Side-chain mutations in a nanobody against a Chloroflexota protein

The target is the gamma-butyrobetaine hydroxylase-like N-terminal domain-containing protein from Chloroflexota.

Target sequence, possibly a single domain of the protein: MMTTGIGVNNVTIDGQNIHIEWNDGHKSEWTATSLRISCGCAQCVEEWSRRQLLDPASVPLDLKAEDYLMVGRYAVQFLWSDGHFTGIFPFDVLRDLCKCDVCKAEREDE

Starting nanobody, numbered sequentially along the chain rather than by an antibody scheme: QVQLQESGGGLVQAGGSLRLSCAASGSIFIINTMGWYRQAPGKQREFVAISFGRKLLYAGSVKGRFTISRDNAKNTVYLQMNSLEPEDTAVYYCNVFWGLREYWGQGTQVTVSA

In silico complex, binder last:
């Protein structure tokens, strides 16, 4: 049992939407804007307090994800059309951001 | 651990050209993600050109006039700026993301006279 955590089988960028197929068969979809607003890098979130530095209103509603890079076996890095690229999204963070009804219900049962 | 040194700025007449360099020192073997940003007095910093893996992205205001490139053997990123306009006047910064850390240079001034 070497890699039993959350893994990603496929990442697809379709205009302003990002799709992930997870290794357990689950599928997630976000708008680029929604993930951009959730960026946790040092430009977007204060390191110690975790206060959001990014103004959500500054992110265009028509933002696009221009490309992605896999970071090891644990995260995805995106290039956004506003030129931002320093955000690393660990797979468990991305999974926790999934807004489908099943994932919402699972978080509420805790 | 990583230090960045910009060079190549200066004063140039409108229509002219400059080439900026950003040399990285330290333990960088491959520069995969990097960018050029600029900030004019009294304005917010804006991106100019980004190199992200194989993807290149340019701000609309510079597309077709500026070209980002790199020489991995020298750990150096370049910004070729052609057809310069007075609105390009700014301090230009390079930015490298490596080892889960963000690195910035100190900036180089570009001034474009009418």
């Amino acid at each position: 049992m070497m890699t039993t955590g959350i893994g990603v089988n496929n990442v697809t960028i379709d205009g302003q939407n990002i799709h992930i197929e997870w290794n357990d068969g689950h599928k997630s979809e976000w708008t680029a804007t929604s993930l951009r607003i959730s960026c946790g890098c040092a430009q977007c979130v204060e390191e110690w307090s975790r206060r959001q530095l990014l103004d959500p209103a500054s992110v265009p509603l028509d933002l696009k994800a221009e490309d992605y890079l896999m970071v090891g076996r644990y995260a995805v890095q995106f290039l956004w059309s506003d030129g931002h690229f320093t955000g690393i999204f660990p797979f468990d963070v991305l999974r926790d951001l999934c807004k489908c009804d099943v994932c919402k219900a699972e978080r509420e049962d805790e | 651990q990583v230090q960045l040194q910009e060079s190549g700025g200066g004063l140039v007449q409108a229509g002219g050209s400059l080439r900026l360099s950003c040399a990285a020192s330290g333990s960088i073997f491959i520069i995969n993600t990097m960018g050029w940003y600029r900030q004019a007095p009294g304005k917010q910093r804006e991106f100019v050109a980004i190199s992200f893996g194989r993807k290149l992205l340019y701000a609309g205001s510079v597309k077709g006039r500026f070209t980002i490139s790199r020489d991995n053997a020298k750990n150096t990123v370049y910004l070729q700026m052609n057809s310069l306009e007075p609105e390009d006047t700014a301090v230009y910064y390079c930015n490298v993301f490596w080892g889960l850390r963000e690195y910035w240079g100190q900036g180089t001034q570009v001034t474009v006279s009418a």

All structures and outcomes described here are computed predictions, and none comes from an experiment.

The first variant changes phenylalanine 52 to leucine in the nanobody's CDR2 loop, and it is predicted to bind far worse than the starting sequence, which serves as the working design. Phe52 lies against a broad strip of the target made of Asp67, Tyr68, Leu69, Gln77, Phe78, Leu79 and Phe85. With leucine, the nanobody cannot be placed on the target with confidence. Leucine is hydrophobic too, so the size and flat shape of the ring may be what matters.

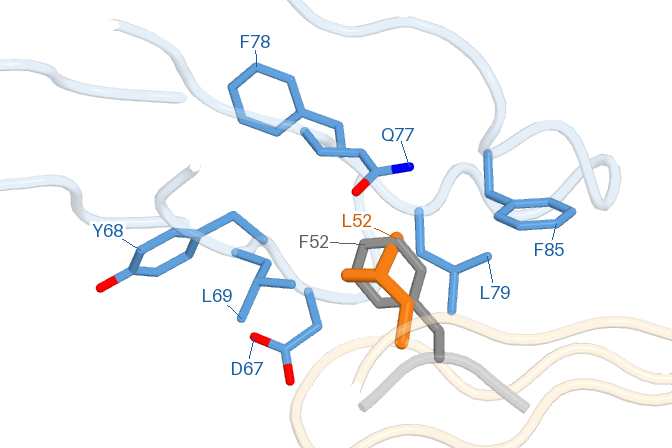
Phenylalanine 52 to leucine beside target residues including Leu69, Leu79 and Phe85, with the old side chain in gray, the new one in orange and the target in blue. In every panel, a dashed line is a polar contact in that particular model; only those that persist from model to model count as bonds in the text.

Mutating lysine 55 to tyrosine, also in CDR2, gives a variant predicted to bind worse. Lys55 forms a salt bridge with the target's Glu66 and touches Asp67. Tyrosine hydrogen-bonds to Glu66, stays against Asp67 and reaches Leu79, but it offers no positive charge to this acidic pair. The added contact apparently does not make up for the lost charge here.

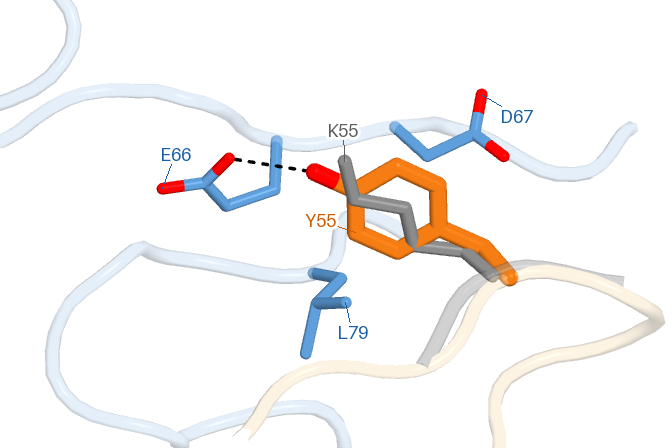
Lysine 55 to tyrosine, shown with the target's Glu66, Asp67 and Leu79.

With phenylalanine 52 changed to tyrosine, predicted binding is far worse. The ring survives and only a hydroxyl is added, yet the contacts running from the target's Asp67 to Phe85 give way to a complex too uncertain to interpret. The site may leave little room for an extra polar group.

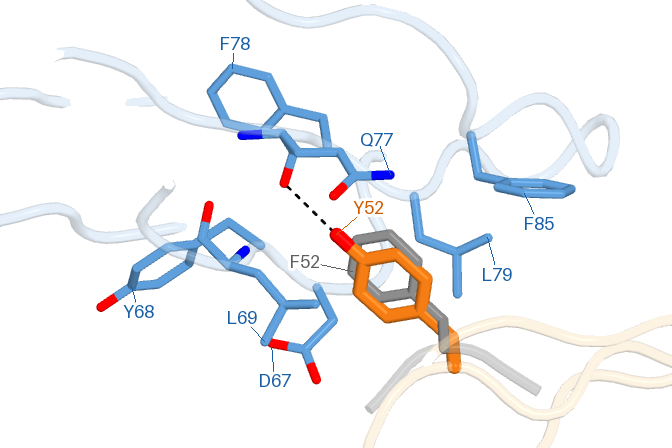
Phenylalanine 52 to tyrosine, with the target's Asp67 to Leu69, Gln77 to Leu79, and Phe85.

A variant that takes phenylalanine 52 to lysine is predicted to bind far worse. No reliable arrangement of the two proteins emerges. The target's Asp67 could in principle pair with a lysine, but the ring also covers Leu69, Leu79 and Phe85, and a flexible, charged chain is probably a poor partner for those nonpolar groups.

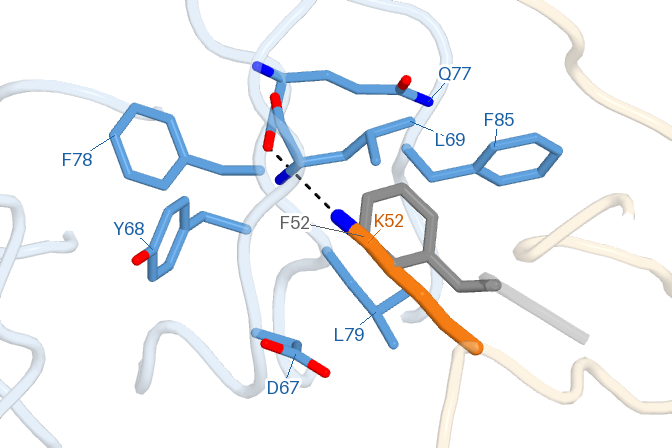
Phenylalanine 52 to lysine, among target residues including Asp67, Leu69, Leu79 and Phe85.

In CDR3, the mutation of glutamate 102 to leucine yields a nanobody predicted to bind better. Glu102 hydrogen-bonds to the target's Gln43 and rests against Thr86. Leucine gives up the hydrogen bond, remains near both residues and also meets Phe85, while the nanobody's Ile50 gains contact with the target's Gly83. Covering more of Phe85, with no carboxylate to strip of water, is plausibly worth more than the lost bond. This variant becomes the working design.

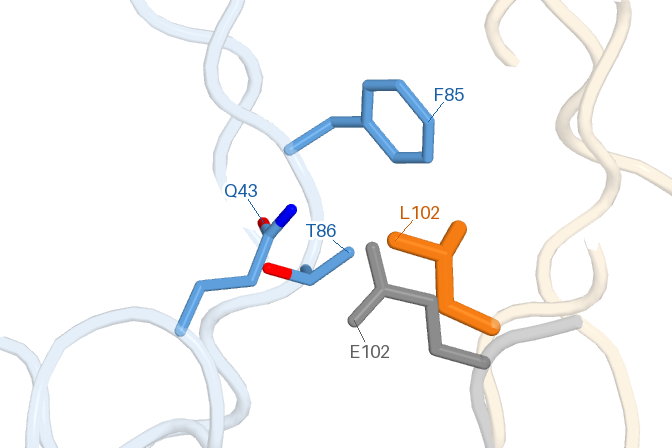
Glutamate 102 to leucine, next to the target's Gln43, Phe85 and Thr86.

Changing threonine 33 to isoleucine in CDR1 gives a variant predicted to bind better than the working design. Thr33 touches only the target's Phe85, whereas isoleucine extends to Leu69 as well. Both side chains branch at the beta carbon, but isoleucine is longer and wholly nonpolar, which likely suits these hydrophobic neighbors. The gain comes despite the loss of a hydrogen bond from the nanobody's framework residue Tyr37 to the backbone of the target's Gly83. The working design now carries both Ile33 and Leu102.

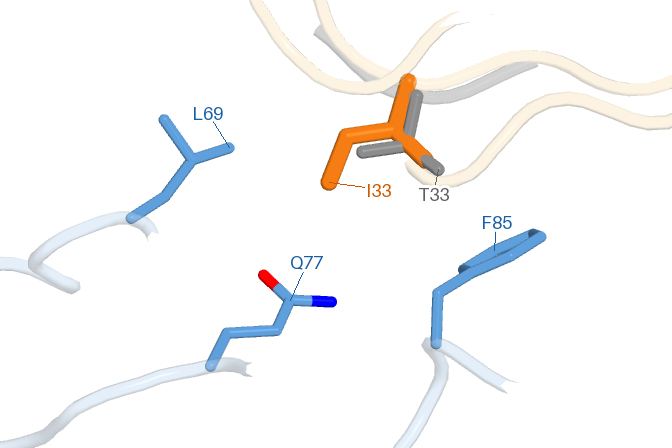
Threonine 33 to isoleucine, with Leu69, Gln77 and Phe85 of the target.

When glycine 99 is changed to aspartate in CDR3, predicted binding stays about the same. Neither residue makes lasting contact with the target, so the new charge presumably remains in solvent. The working design keeps its glycine.

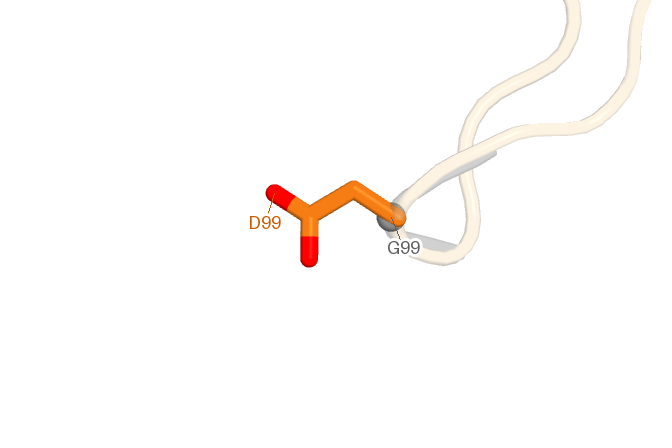
Glycine 99 to aspartate, with no target residue close enough to be drawn.

Phenylalanine 52 to tyrosine, now made alongside Ile33 and Leu102, is predicted to bind worse than the working design. This time the complex can be interpreted. Tyrosine retains most of the ring's neighbors and hydrogen-bonds to the backbone of the target's Gln77, but it loses touch with Phe78. The bond from the nanobody's Tyr37 to Gly83 also returns. The penalty is milder than before, perhaps because the improved interface holds the nanobody in place, but the extra hydrogen bonds do not seem to repay the cost of accommodating the hydroxyl.

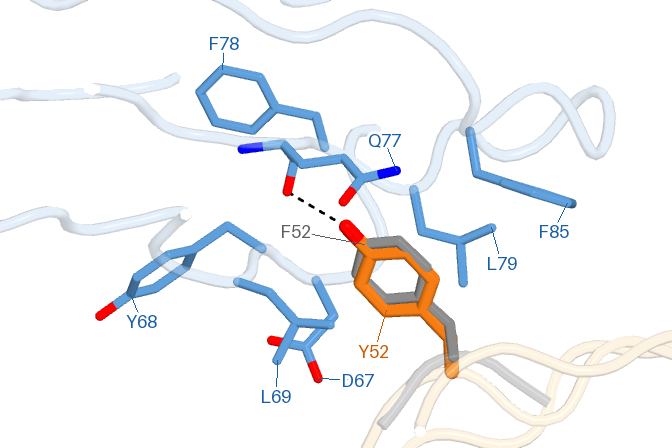
Phenylalanine 52 to tyrosine, with target residues including Gln77, Phe78 and Leu79.

For the mutation of phenylalanine 52 to serine, the prediction is far worse binding. Serine hydrogen-bonds to the target's Asp67 and reaches nothing else the ring covered. The nanobody's Lys55 also loses its salt bridge to Glu66. Its Arg54 comes against Asp67, and its Tyr37 meets Phe85 and bonds to the Gly83 backbone, without rescuing the variant. These shifts suggest that Phe52 helps position its neighbors as well as covering the target.

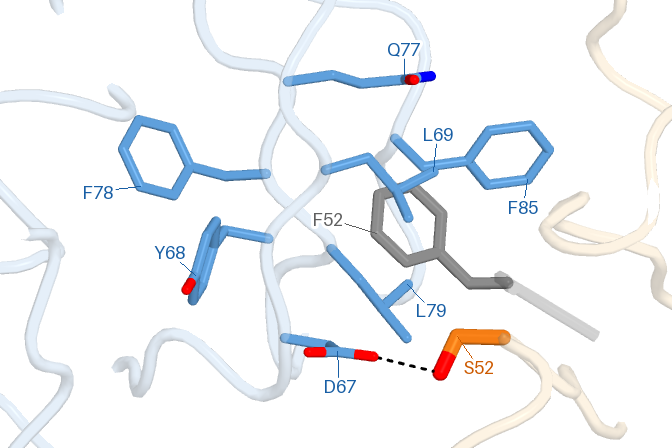
Phenylalanine 52 to serine, shown with target residues including Asp67, Leu69, Leu79 and Phe85.

Replacing phenylalanine 52 with isoleucine gives a variant predicted to bind far worse. As with leucine, the nanobody finds no dependable position on the target. A branched aliphatic group probably cannot span the surface from the target's Tyr68 to Phe85 as the flat ring does, and Phe52 stays.

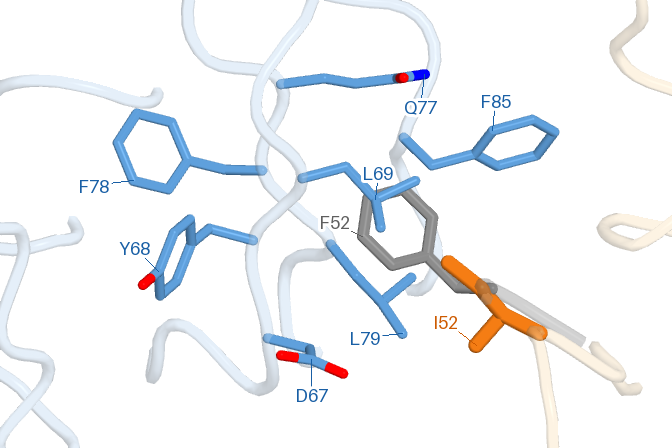
Phenylalanine 52 to isoleucine, near target residues including Tyr68, Leu69, Leu79 and Phe85.

The next variant changes isoleucine 50 to leucine in CDR2 and is predicted to bind far worse. Ile50 touches the target's Leu79, Gly83 and Phe85, and of these leucine keeps only Phe85. The nanobody's framework residue Phe47 also comes away from Asp82 and Gly83, and its Leu57 from Ser81. Since leucine and isoleucine are isomers, the likely cause is shape: moving the branch point seems to unseat the nanobody from this whole target loop.

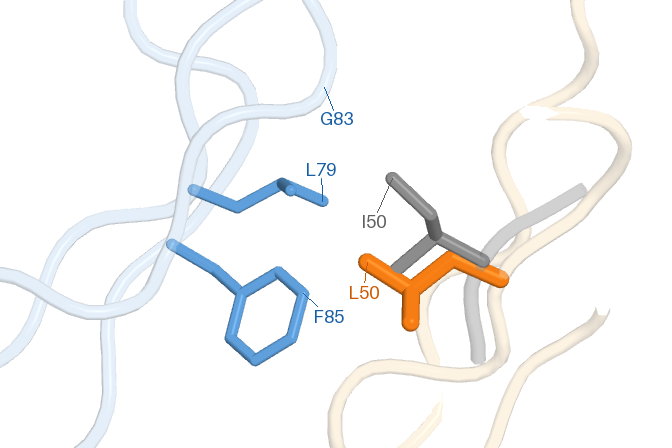
Isoleucine 50 to leucine, beside the target's Leu79, Gly83 and Phe85.

A nanobody with phenylalanine 97 mutated to glycine, in CDR3, is predicted to bind far worse. Phe97 rests against the target's Gln77, Phe85, Thr86 and Ile88, and glycine has no side chain to reach them. The nanobody's Tyr37 regains its bond to Gly83 and its contact with Phe85, evidently too little to compensate. Glycine may also make the loop more flexible, adding to the cost of the vacated space.

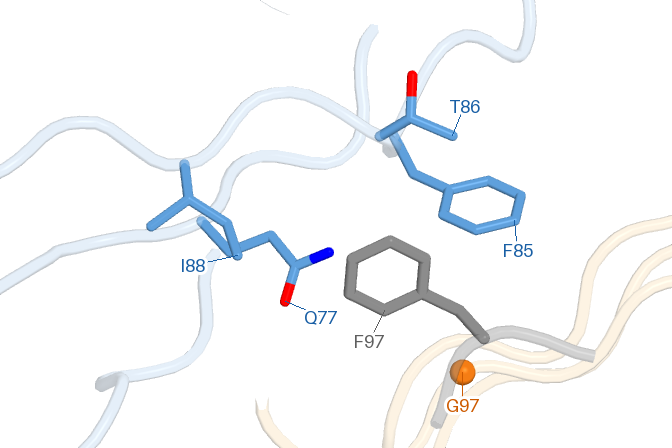
Phenylalanine 97 to glycine, with the target's Gln77, Phe85, Thr86 and Ile88.

Isoleucine 33 to asparagine produces a variant predicted to bind far worse. Asparagine still touches the target's Phe85 but no longer reaches Leu69, and the nanobody's Phe97 loses contact with Gln77. Together with the threonine comparison, this suggests that position 33 benefits from a nonpolar side chain long enough to join Leu69 and Phe85.

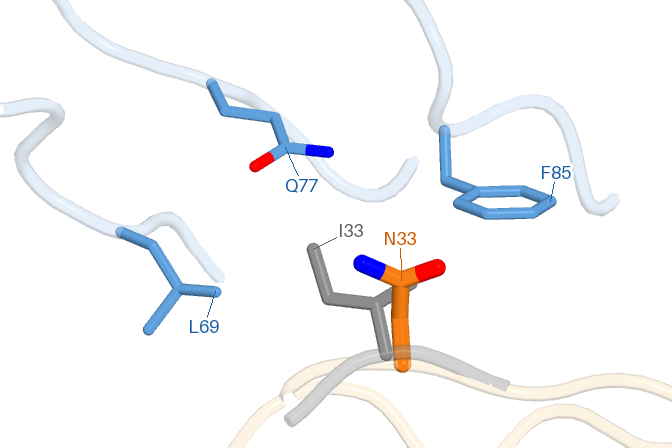
Isoleucine 33 to asparagine, shown with Leu69, Gln77 and Phe85 of the target.

Lysine 55 to tyrosine, made in the current working design, is predicted to bind about equally well. The exchange is the one seen earlier: a salt bridge to the target's Glu66 becomes a hydrogen bond, and the ring adds contact with Leu79. The contacts do not explain why this is costly in the starting nanobody and neutral here. With nothing gained, Lys55 is retained.

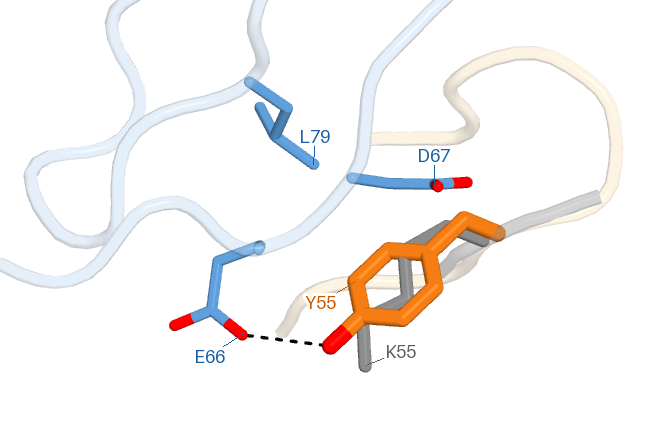
Lysine 55 to tyrosine, alongside the target's Glu66, Asp67 and Leu79.

After leucine 57 is changed to glutamine in CDR2, the nanobody is predicted to bind far worse. Leu57 fits against the target's Glu66, Leu79 and Ser81, while glutamine touches only Leu79. The nanobody's Phe47 also loses Asp82, and its Ile50 loses Gly83. A compact nonpolar side chain here appears to help seat the nanobody against the neighboring target loop.

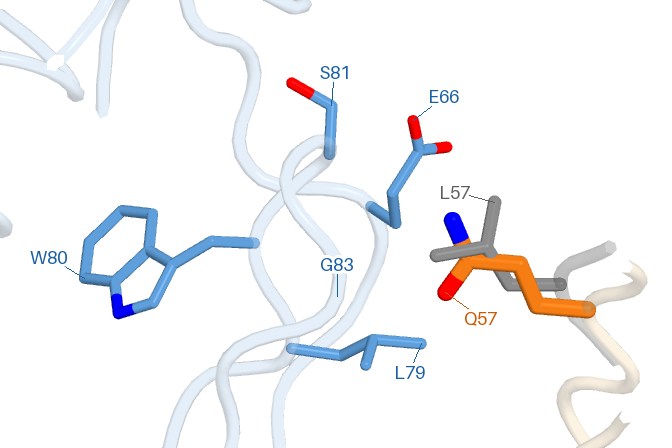
Leucine 57 to glutamine, with the target's Glu66, Leu79, Trp80, Ser81 and Gly83.

The mutation of phenylalanine 29 to tyrosine in CDR1 leaves predicted binding essentially unchanged. Neither ring engages the target consistently, which probably explains why a hydroxyl that is costly at position 52 is harmless here. The mutation is not carried forward.

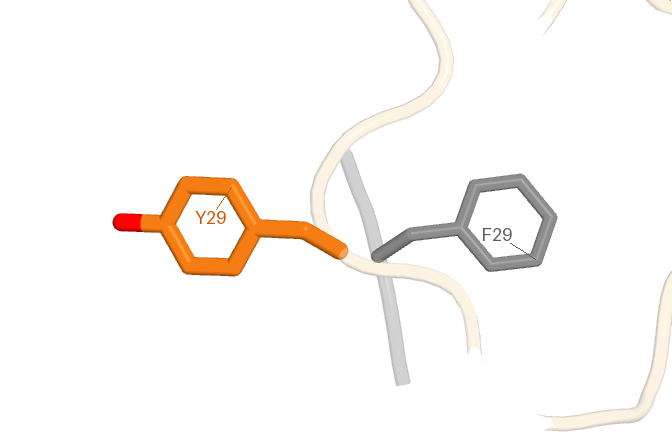
Phenylalanine 29 to tyrosine, with no target residue near enough to show.

Exchanging phenylalanine 97 for histidine gives a variant predicted to bind worse. Histidine stays against the target's Phe85 and Thr86 and forms a hydrogen bond to Gln77, but it no longer reaches Ile88. The loss is smaller than with glycine, consistent with a smaller, more polar ring filling only part of the role of phenylalanine.

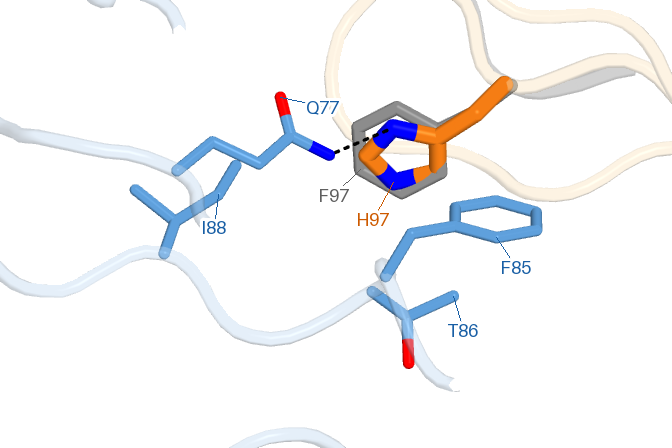
Phenylalanine 97 to histidine, next to the target's Gln77, Phe85, Thr86 and Ile88.

With leucine 57 mutated to tyrosine, the variant is predicted to bind far worse. Tyrosine keeps the target's Glu66 and Leu79 and hydrogen-bonds to Asp67, but leaves Ser81. Around it, the nanobody's Ile50 loses Gly83, Phe52 loses Phe78, and Lys55 lies less closely against Glu66. The nanobody's Tyr37 bonds to Gly83 again and its Asn95 touches Phe85, yet the larger ring seems to disturb more than it adds. As with glutamine, the effect spreads beyond the mutated position.

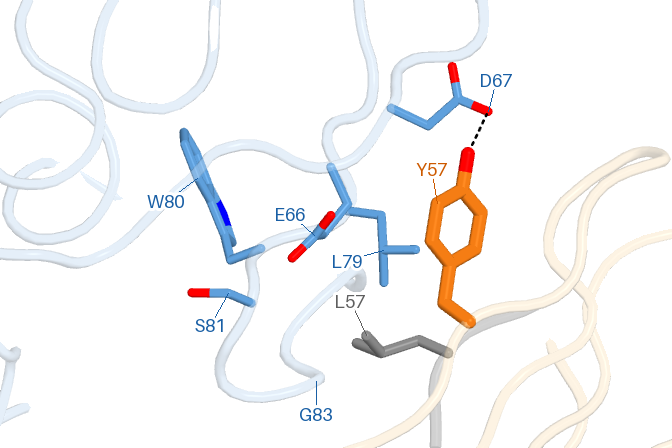
Leucine 57 to tyrosine, among the target's Glu66, Asp67, Leu79, Trp80, Ser81 and Gly83.

The best design overall carries two mutations, glutamate 102 to leucine and threonine 33 to isoleucine. It is predicted to bind far better than the starting nanobody, although confidence in its modelled interface is only moderate.

Final sequence: QVQLQESGGGLVQAGGSLRLSCAASGSIFIINIMGWYRQAPGKQREFVAISFGRKLLYAGSVKGRFTISRDNAKNTVYLQMNSLEPEDTAVYYCNVFWGLRLYWGQGTQVTVSA

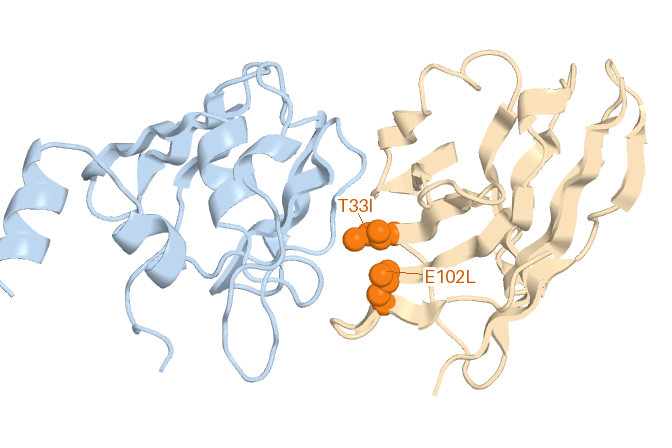
The whole final complex, with the target in pale blue, the nanobody in pale orange and the side chains that differ from the start as orange spheres.

Against this target, the predictions favor closely fitted nonpolar side chains around its Phe85 and the nearby Leu69, Leu79 and Ile88. On the nanobody, they favor phenylalanine at 52, where no tested substitute matches it, and at 97, where it reaches from the target's Gln77 to Ile88. They favor isoleucine at 33 to join Leu69 and Phe85, isoleucine rather than leucine at 50, leucine at 57, and leucine rather than glutamate at 102. Lysine at 55 suits the target's Glu66, though tyrosine does about as well in the improved design. The nanobody's Phe47 and Leu100 also touch the target but are untested, while the mutations at 29 and 99, which lack lasting contact, make little difference.

The predictions weigh against shrinking either key phenylalanine, altering the shape of the side chains at 50 and 57, and putting polar groups into the hydrophobic center. An added hydrogen bond is a poor guide here, since the variants that gain one at 52, 57 or 97 are all predicted to bind worse, while both retained mutations give one up and extend nonpolar contact.